The target is the tetracyclin repressor-like C-terminal domain-containing protein from Micromonospora sp. KC213.

Target sequence: MFVDVGEGGQPALSVLLRAAPTHGDATERLQGVFDRQFLPVFRAAYPDQPDIDQRAALVFSQTIGMAYCRYLLRLEPLASMDKNAVHQAIAGVIRHFLTEPIAGPASDSM

Starting nanobody, numbered sequentially along the chain: DVQLVESGGGLVQPGGSLRLSCAASESIKDVPLMAWYRQGPGEQRELVAVIKSDGSTNYADSVKGRFTISRDNAKNMVYLLMSNLRPEDTAVYYCNRGLFSPWGQGTQVTVSS

Predicted complex (target, then binder):
């Protein structure tokens, strides 16, 4: 799964997520992960997309939300769903945020 | 669980070439982004190259024209062809999906002057 909360050589994502509501240092580390690891690949992949930072943040939030609910909170039925089915569903959401209009307060309607 | 295993590193002289390989344990055809990163001694990990599912690519300025990223979805492989290597390319090279995937062990590339 592209959101693996293992305990390898990096701070485990699960530790950061558990600490973030109560520790500002964990929040700063998560911001650093977004700024240094996550966002640059999206900027590099979509260099002509003016709202890519916002889109990447939305993708990040969905990835974090799935990991939090599935692996930390272990909410059912998500925790027991087949990993490939979850991956496929989340991939669809990611594609949506990267390819479709994002609603907002911009001057353009639609 | 997609595991990514890097290989193909080694010791090479300046001006030489290497091809790094990244083997995925599951299909990568629907993964939106695959990327190579590198981390030199005492440095932060940096993005080197990215390839999208449609095959389009982008590169860090430091490697443009010398490195080529490619993917083979049938073999679940991502490659980094490195040409005209320089001592500053010395690093551990990592393959990743650009998301919260665990980092592999990487593969060491050493360009000795």
């Amino acid at each position: 799964m592209f959101v693996d909360v293992g305990e390898g050589g990096q701070p485990a994502l699960s530790v950061l997520l558990r600490a973030a509501p109560t520790h500002g240092d964990a929040t700063e580390r998560l911001q650093g992960v977004f700024d240094r690891q996550f966002l640059p690949v999206f900027r590099a992949a979509y260099p002509d997309q003016p709202d890519i930072d916002q889109r990447a943040a939305l993708v990040f939030s969905q990835t974090i939300g799935m990991a939090y609910c599935r692996y930390l909170l272990r909410l059912e039925p998500l925790a027991s769903m087949d990993k490939n089915a979850v991956h496929q569903a989340i991939a669809g959401v990611i594609r949506h945020f990267l390819t479709e209009p994002i609603a907002g307060p911009a001057s353009d309607s639609m | 669980d997609v595991q990514l295993v890097e290989s193909g590193g080694g010791l090479v002289q300046p001006g030489g070439s290497l091809r790094l390989s990244c083997a995925a344990s599951e299909s990568i055809k629907d993964v939106p982004l695959m990327a190579w990163y590198r981390q030199g001694p005492g440095e932060q990990r940096e993005l080197v190259a990215v390839i999208k599912s449609d095959g389009s690519t982008n590169y860090a300025d430091s490697v443009k024209g010398r490195f080529t990223i490619s993917r083979d979805n049938a073999k679940n492989m991502v490659y980094l062809l490195m040409s005209n290597l320089r001592p500053e390319d010395t690093a551990v090279y990592y393959c990743n999906r650009g998301l919260f995937s665990p980092w592999g062990q990487g593969t060491q590339v050493t360009v000795s002057s």

All structures and binding effects here are computed predictions, not experimental findings.

## Trial 1

K52R + F100L changed the binder's CDR2 and CDR3. K52 touched target A45 and Y46 and hydrogen-bonded to the A45 backbone, while F100 sat against target L13, V33, F60, T63 and I64. The pair ranked worse. No reliable pose emerged, so contacts could not explain why.

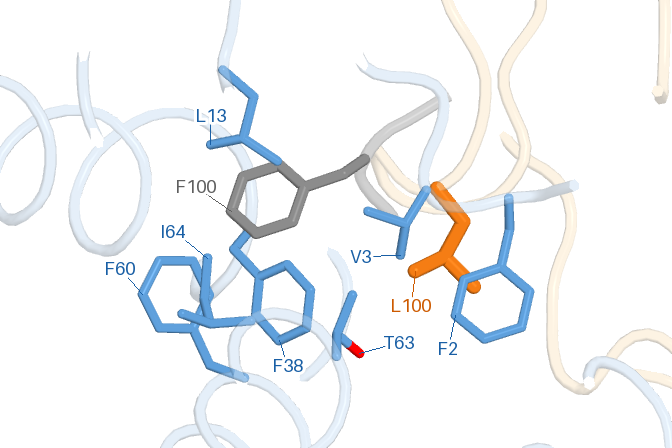
F100L overlaid on the earlier pose near target F38, F60 and T63, with the old side chain gray, the new one orange and target residues blue. Each close-up shows one of several predicted models, with close polar atoms joined by dashes; the text goes by what most predictions agree on, which may be fewer bonds.

## Trial 2

F100L alone replaced the ring on that mostly hydrophobic patch. Computed binding was essentially unchanged, and the starting design stayed. Leucine touched target V5, F38, F60, T63 and I64, so an aromatic ring seemed unnecessary. The previous loss probably involved K52R, alone or in combination.

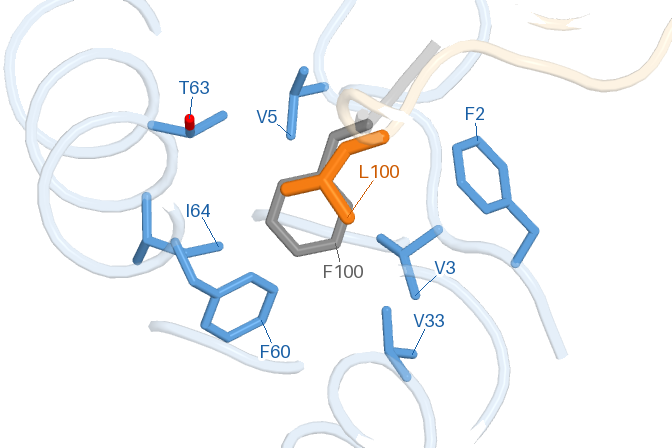
F100L beside target V5, F60, T63 and I64.

## Trial 3

V50L + L99F enlarged two hydrophobic residues: V50 in CDR2, against target A44 and A45, and L99 in CDR3, against target F38 and F42. Computed binding went down. Crowding was plausible at either site, but there was no dependable pose to check.

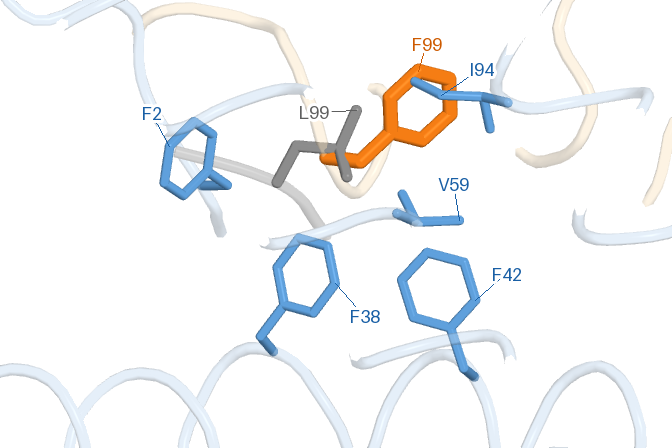
L99F near target F38, F42 and I94.

## Trial 4

V50L + S101N paired the same change opposite target A44 and A45 with one at a CDR3 serine that grazed target M1 and F2. This ranked worse, and its placement was uncertain. Suspicion fell on V50L, though it was not tested alone.

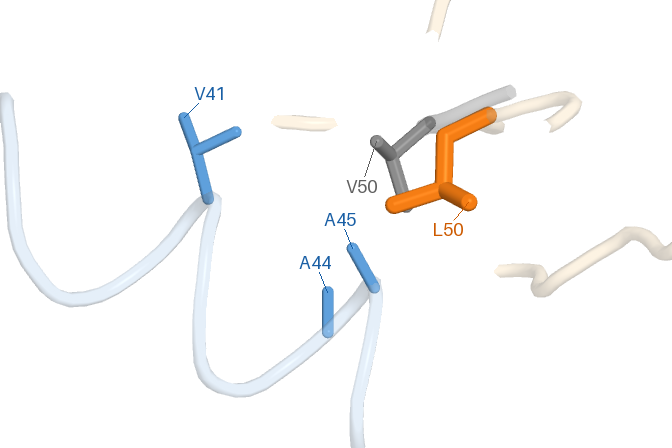
V50L beside target V41, A44 and A45.

## Trial 5

P32I + S53D + F100L spanned all three CDRs. P32 touched target I94, S53 had no stable partner, and F100 occupied the patch around target F60. Computed binding went up, making this the best design so far. I32 reached target I94 and R95, D53 formed a salt bridge with R95, and L100 touched target F38 and F60. Since F100L alone was neutral, the added packing and charge pairing at R95 probably mattered most.

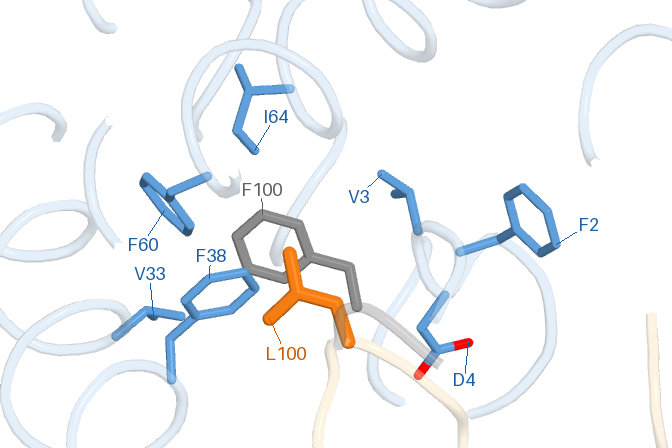
F100L near target V33, F38 and F60.

## Trial 6

Next came D30N + K52R + G98D + L99A. D30 in CDR1 grazed target R95, and K52 contacted target A45 and Y46. In CDR3, G98 brushed target V41 and F42, and L99 rested on F38 and F42. The set ranked better, and all four were kept.

N30 now lay against target H87 and Q88, D98 against F38 and F42, and A99 against Q37. R52 preserved lysine's contacts, while binder N58 lost its hydrogen bond to the target A44 backbone. Shrinking residue 99 may have helped the loop settle, but no mutation could be credited individually.

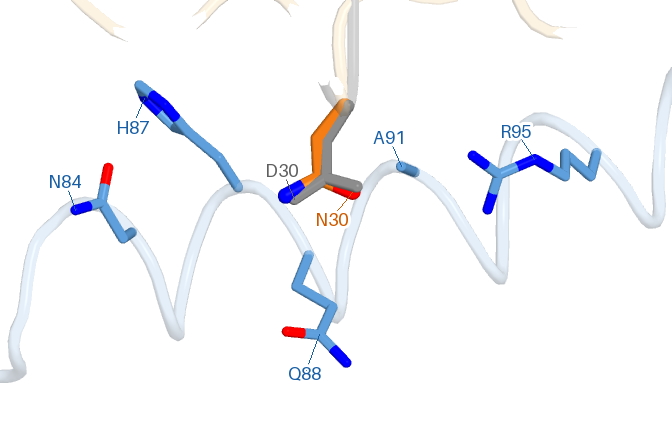
D30N near target H87, Q88 and R95, with the old binder overlaid on the new pose.

## Trial 7

V31T + A99G altered a CDR1 valine without lasting contacts and the alanine touching target Q37. Computed binding rose, and both were carried forward. T31 stayed unengaged, G99 hydrogen-bonded through its backbone to Q37, and binder R52 lost its bond to target A45. Glycine's flexibility may have allowed the new backbone contact.

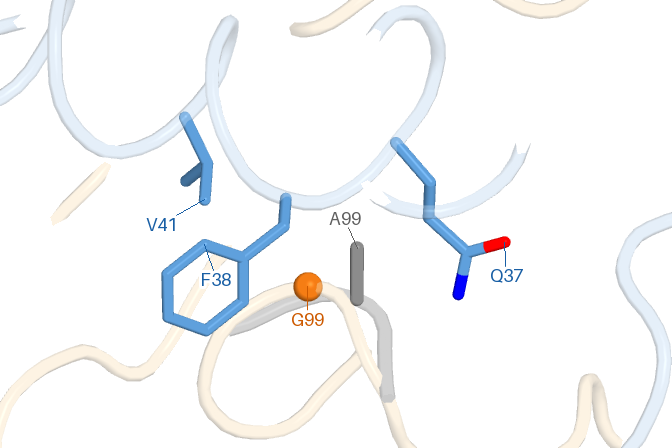
A99G beside target Q37, F38 and V41.

## Trial 8

I32L + G99H + S101L replaced the isoleucine against target A91, I94 and R95, the glycine bonded to target Q37, and an unengaged serine. The variant ranked far worse. The pose shifted, and L32 retained only R95. H99 touched target Q37, F38 and V41 without the hydrogen bond, and L101 grazed target G8. Losses at both 32 and 99 could have contributed.

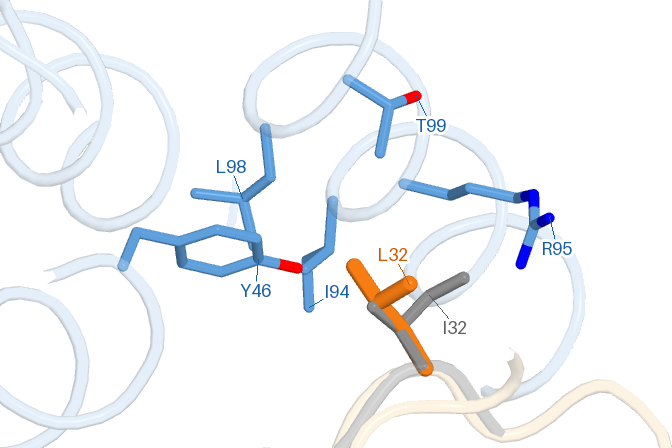
I32L near target I94 and R95, with the old binder overlaid on the new pose.

## Trial 9

I32W alone put a large ring where isoleucine met target A91, I94 and R95. Computed binding fell sharply. Tryptophan touched target F42, A91 and I94 in a shifted pose, and binder N30 lost target Q88. The ring was probably too bulky to sit against this helix without displacing the binder.

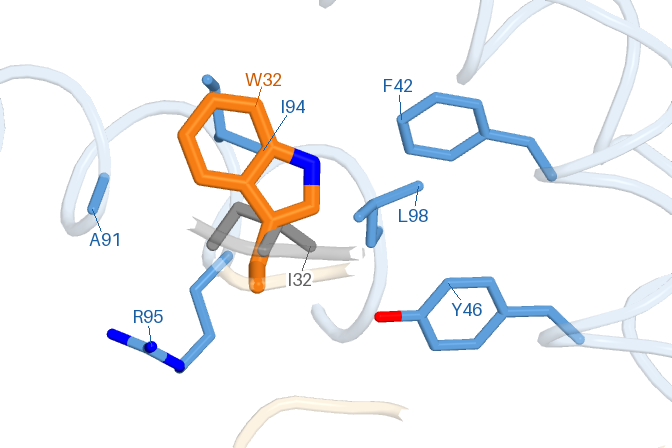
I32W among target F42, A91, I94 and R95.

## Trial 10

D53E + L100Y lengthened the acid paired with target R95 and replaced the leucine against target F38 and F60. It ranked worse than the best design so far. E53 kept the salt bridge, while Y100 touched target F38 and T63. Tyrosine's hydroxyl may have suited this greasy patch poorly, or glutamate's extra flexibility may have carried a cost.

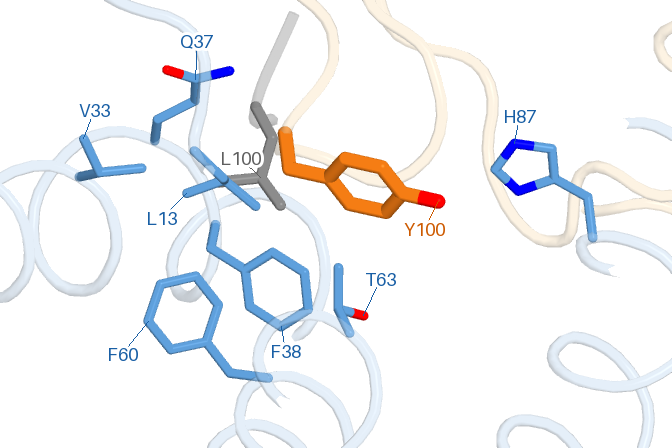
L100Y near target F38, F60 and T63.

## Trial 11

K29A trimmed a CDR1 lysine that only brushed target R95. The ranking hardly moved, and the mutation was not kept. Although the pose shifted, alanine made a similar glancing contact, suggesting that the lysine contributed little.

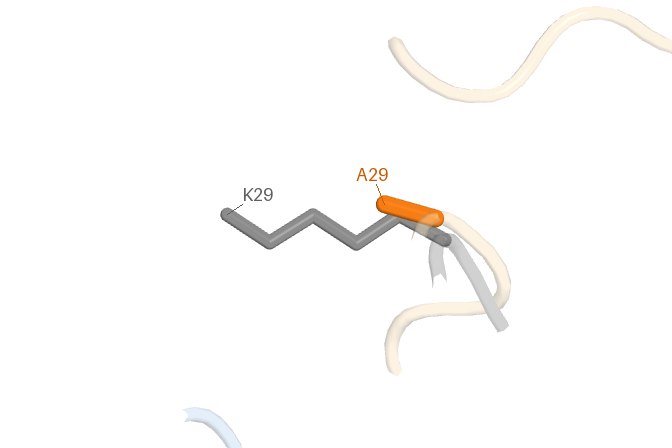
K29A, with no target residue close enough to draw.

## Trial 12

L33I + R52H + D53E + N58L reworked CDR1 and CDR2. L33 lay on target V41, F42 and A45, R52 on A45 and Y46, and N58 on P47, while D53 paired with target R95. Computed binding dropped steeply.

I33 and E53 kept their partners, H52 left target A45 but hydrogen-bonded to Y46, and L58 covered A44, A45 and P47. The binder's framework also gained contacts, so the interactions offered no clear explanation.

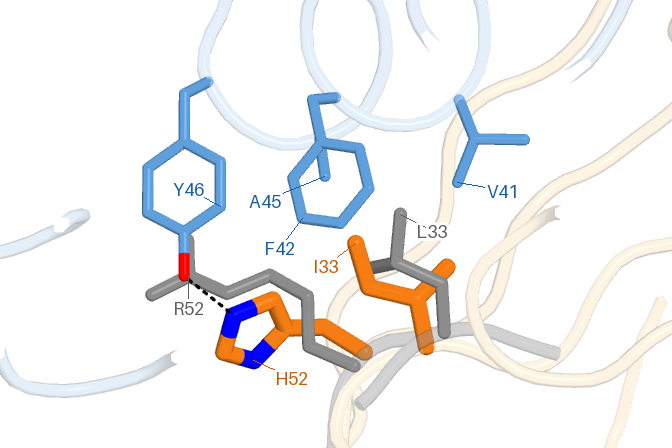
L33I and R52H beside target V41, F42, A45 and Y46.

## Trial 13

D53E + G99D + P102H changed the partners of target R95 and Q37, plus a CDR3 proline grazing target A12. The result ranked far worse. The salt bridge survived, but neither D99 nor H102 held a stable contact, and binder I32 lost target A91. Losing glycine's bond to Q37 was a likely contributor.

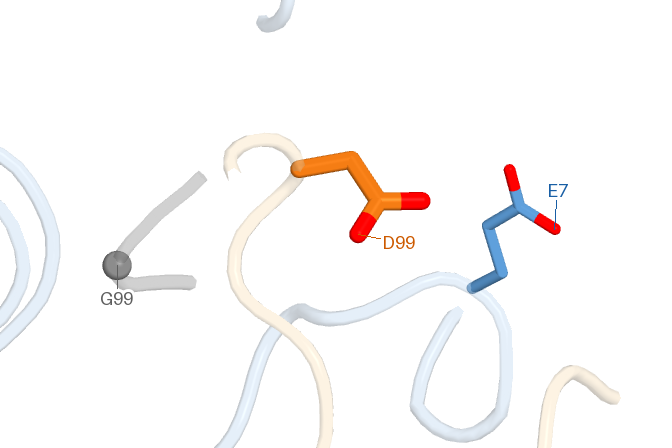
G99D near target E7, with the old binder overlaid on the new pose.

## Trial 14

L33F enlarged the leucine resting on target V41, F42 and A45. Computed binding went down substantially. Phenylalanine kept those partners and added target Y46, but the pose shifted and binder N30 lost target Q88. As with I32W, extra bulk in CDR1 apparently disturbed the wider fit.

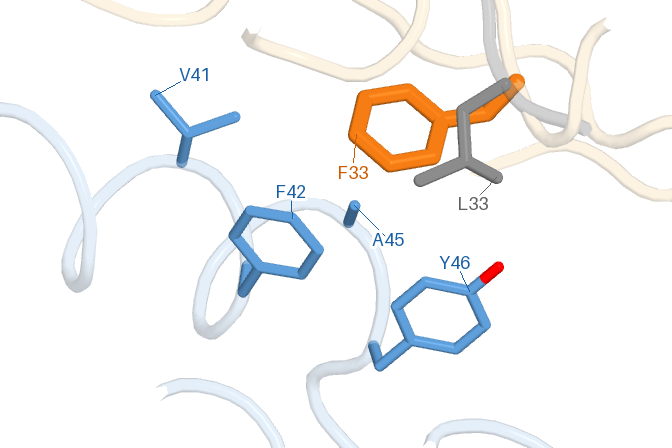
L33F near target V41, F42, A45 and Y46, with the old binder overlaid on the new pose.

## Trial 15

D53Q + G99Y neutralized the acid facing target R95 and replaced the glycine bonded to target Q37. This ranked far worse and gave no trustworthy pose. Glutamine cannot form a salt bridge, and tyrosine needs much more room than glycine, so either could have been responsible.

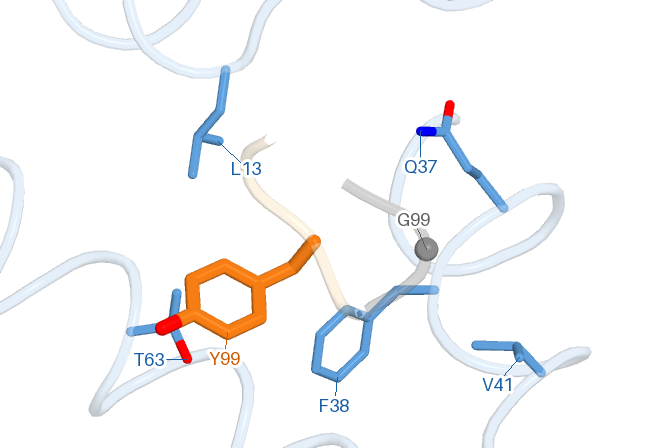
G99Y overlaid on the earlier pose near target Q37, F38 and V41.

## Trial 16

L33I + R52M changed the leucine on target V41, F42 and A45 and the arginine on target A45 and Y46. Computed binding declined. Both replacements kept the same partners, leaving the cause unclear. Isoleucine's different branching or the lost positive charge may have mattered.

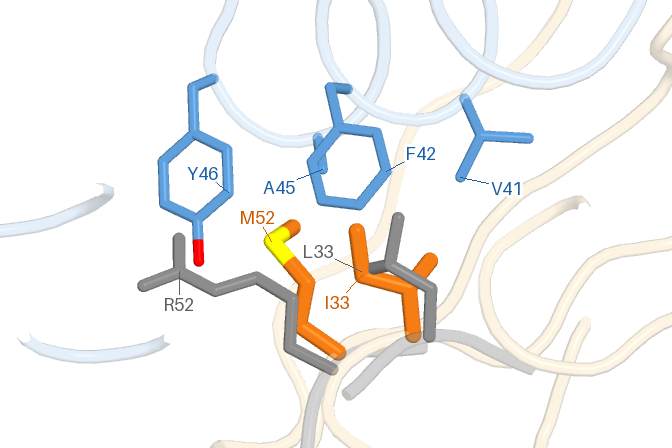
L33I and R52M near target V41, F42, A45 and Y46.

## Trial 17

R52K + N58L + N96P + D98S involved CDR2 and CDR3. R52 touched target A45 and Y46, N58 touched target P47, N96 had no regular partner, and D98 by now only skimmed target F38, V41 and F42. The combination ranked far worse.

In a shifted pose, K52 bonded to the target A45 backbone, L58 touched A45 and P47, and S98 made only light contacts. Proline may have distorted the base of CDR3, though its effect was not isolated.

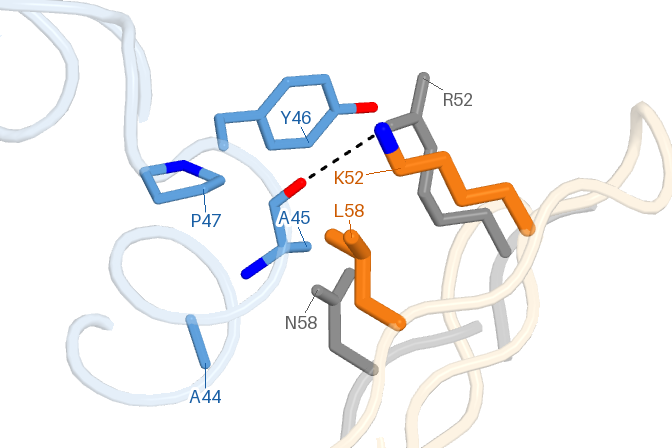
N58L and R52K beside target A44, A45, Y46 and P47.

## Trial 18

N30S + N58T + L100I replaced the residues against target H87 and Q88, P47, and F38 and F60, respectively. Computed binding went down. S30 kept its partners, T58 bonded to the target A44 backbone, and I100 added target L13. However, binder V50 lost target A44 and A45, which may have outweighed those additions.

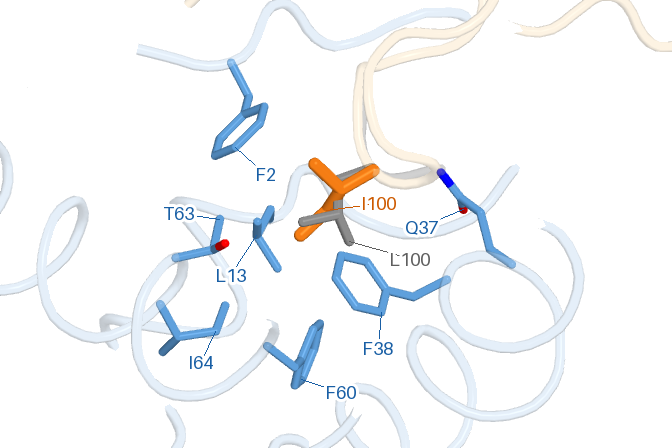
L100I near target L13, F38 and F60.

## Trial 19

S56K placed a lysine at a CDR2 position with no persistent target contact. It ranked better and was kept. K56 had no stable partner either, but binder R52 and N58 regained hydrogen bonds to the backbones of target A45 and A44, with N58 leaving P47. The benefit was probably indirect, perhaps through loop positioning.

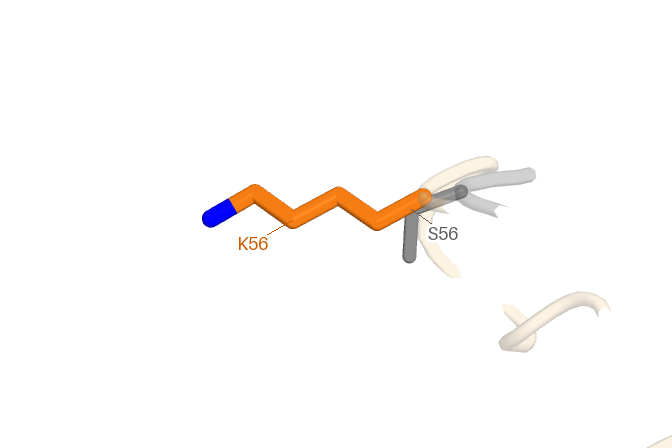
S56K, with no target residue close enough to draw.

## What the predictions favor

The best design overall carried D30N + V31T + P32I + K52R + S53D + S56K + G98D + L99G + F100L. It ranked far better than the start and had a confidently predicted interface.

Final sequence: DVQLVESGGGLVQPGGSLRLSCAASESIKNTILMAWYRQGPGEQRELVAVIRDDGKTNYADSVKGRFTISRDNAKNMVYLLMSNLRPEDTAVYYCNRDGLSPWGQGTQVTVSS

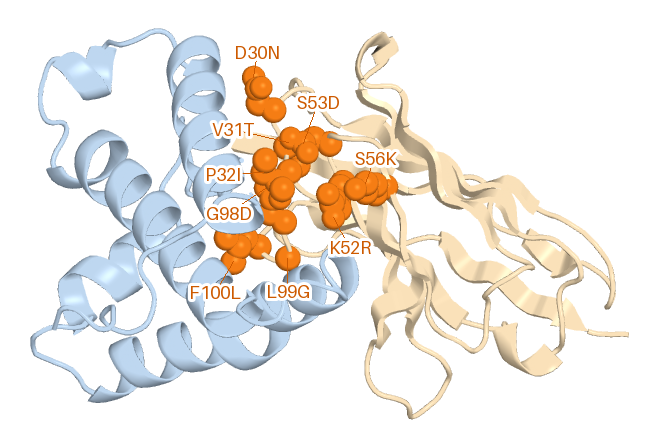
The final complex, with the target pale blue, the binder pale orange and side chains that differ from the start as orange spheres.

The predictions favor medium-sized aliphatic residues against the target's helices: binder I32 on target A91, I94 and R95, L33 on V41, F42 and A45, and L47 and V50 around V41. At binder position 100, near target F38, leucine did about as well as phenylalanine.

Around that core, they favor binder D53 opposite target R95, N30 against H87 and Q88, and R52 and N58 bonding to the backbone of A45 and A44. Glycine at 99 appears to suit the approach to target Q37, and lysine at 56 helped without a steady contact. Apart from K56, these preferences rest on combined mutations and are less certain.

The clearest things to avoid are tryptophan at 32 and phenylalanine at 33. Variants that enlarged residue 50 or 99, or replaced D53, also ranked worse, though always alongside other mutations. Extra contacts alone did not reliably raise predicted binding.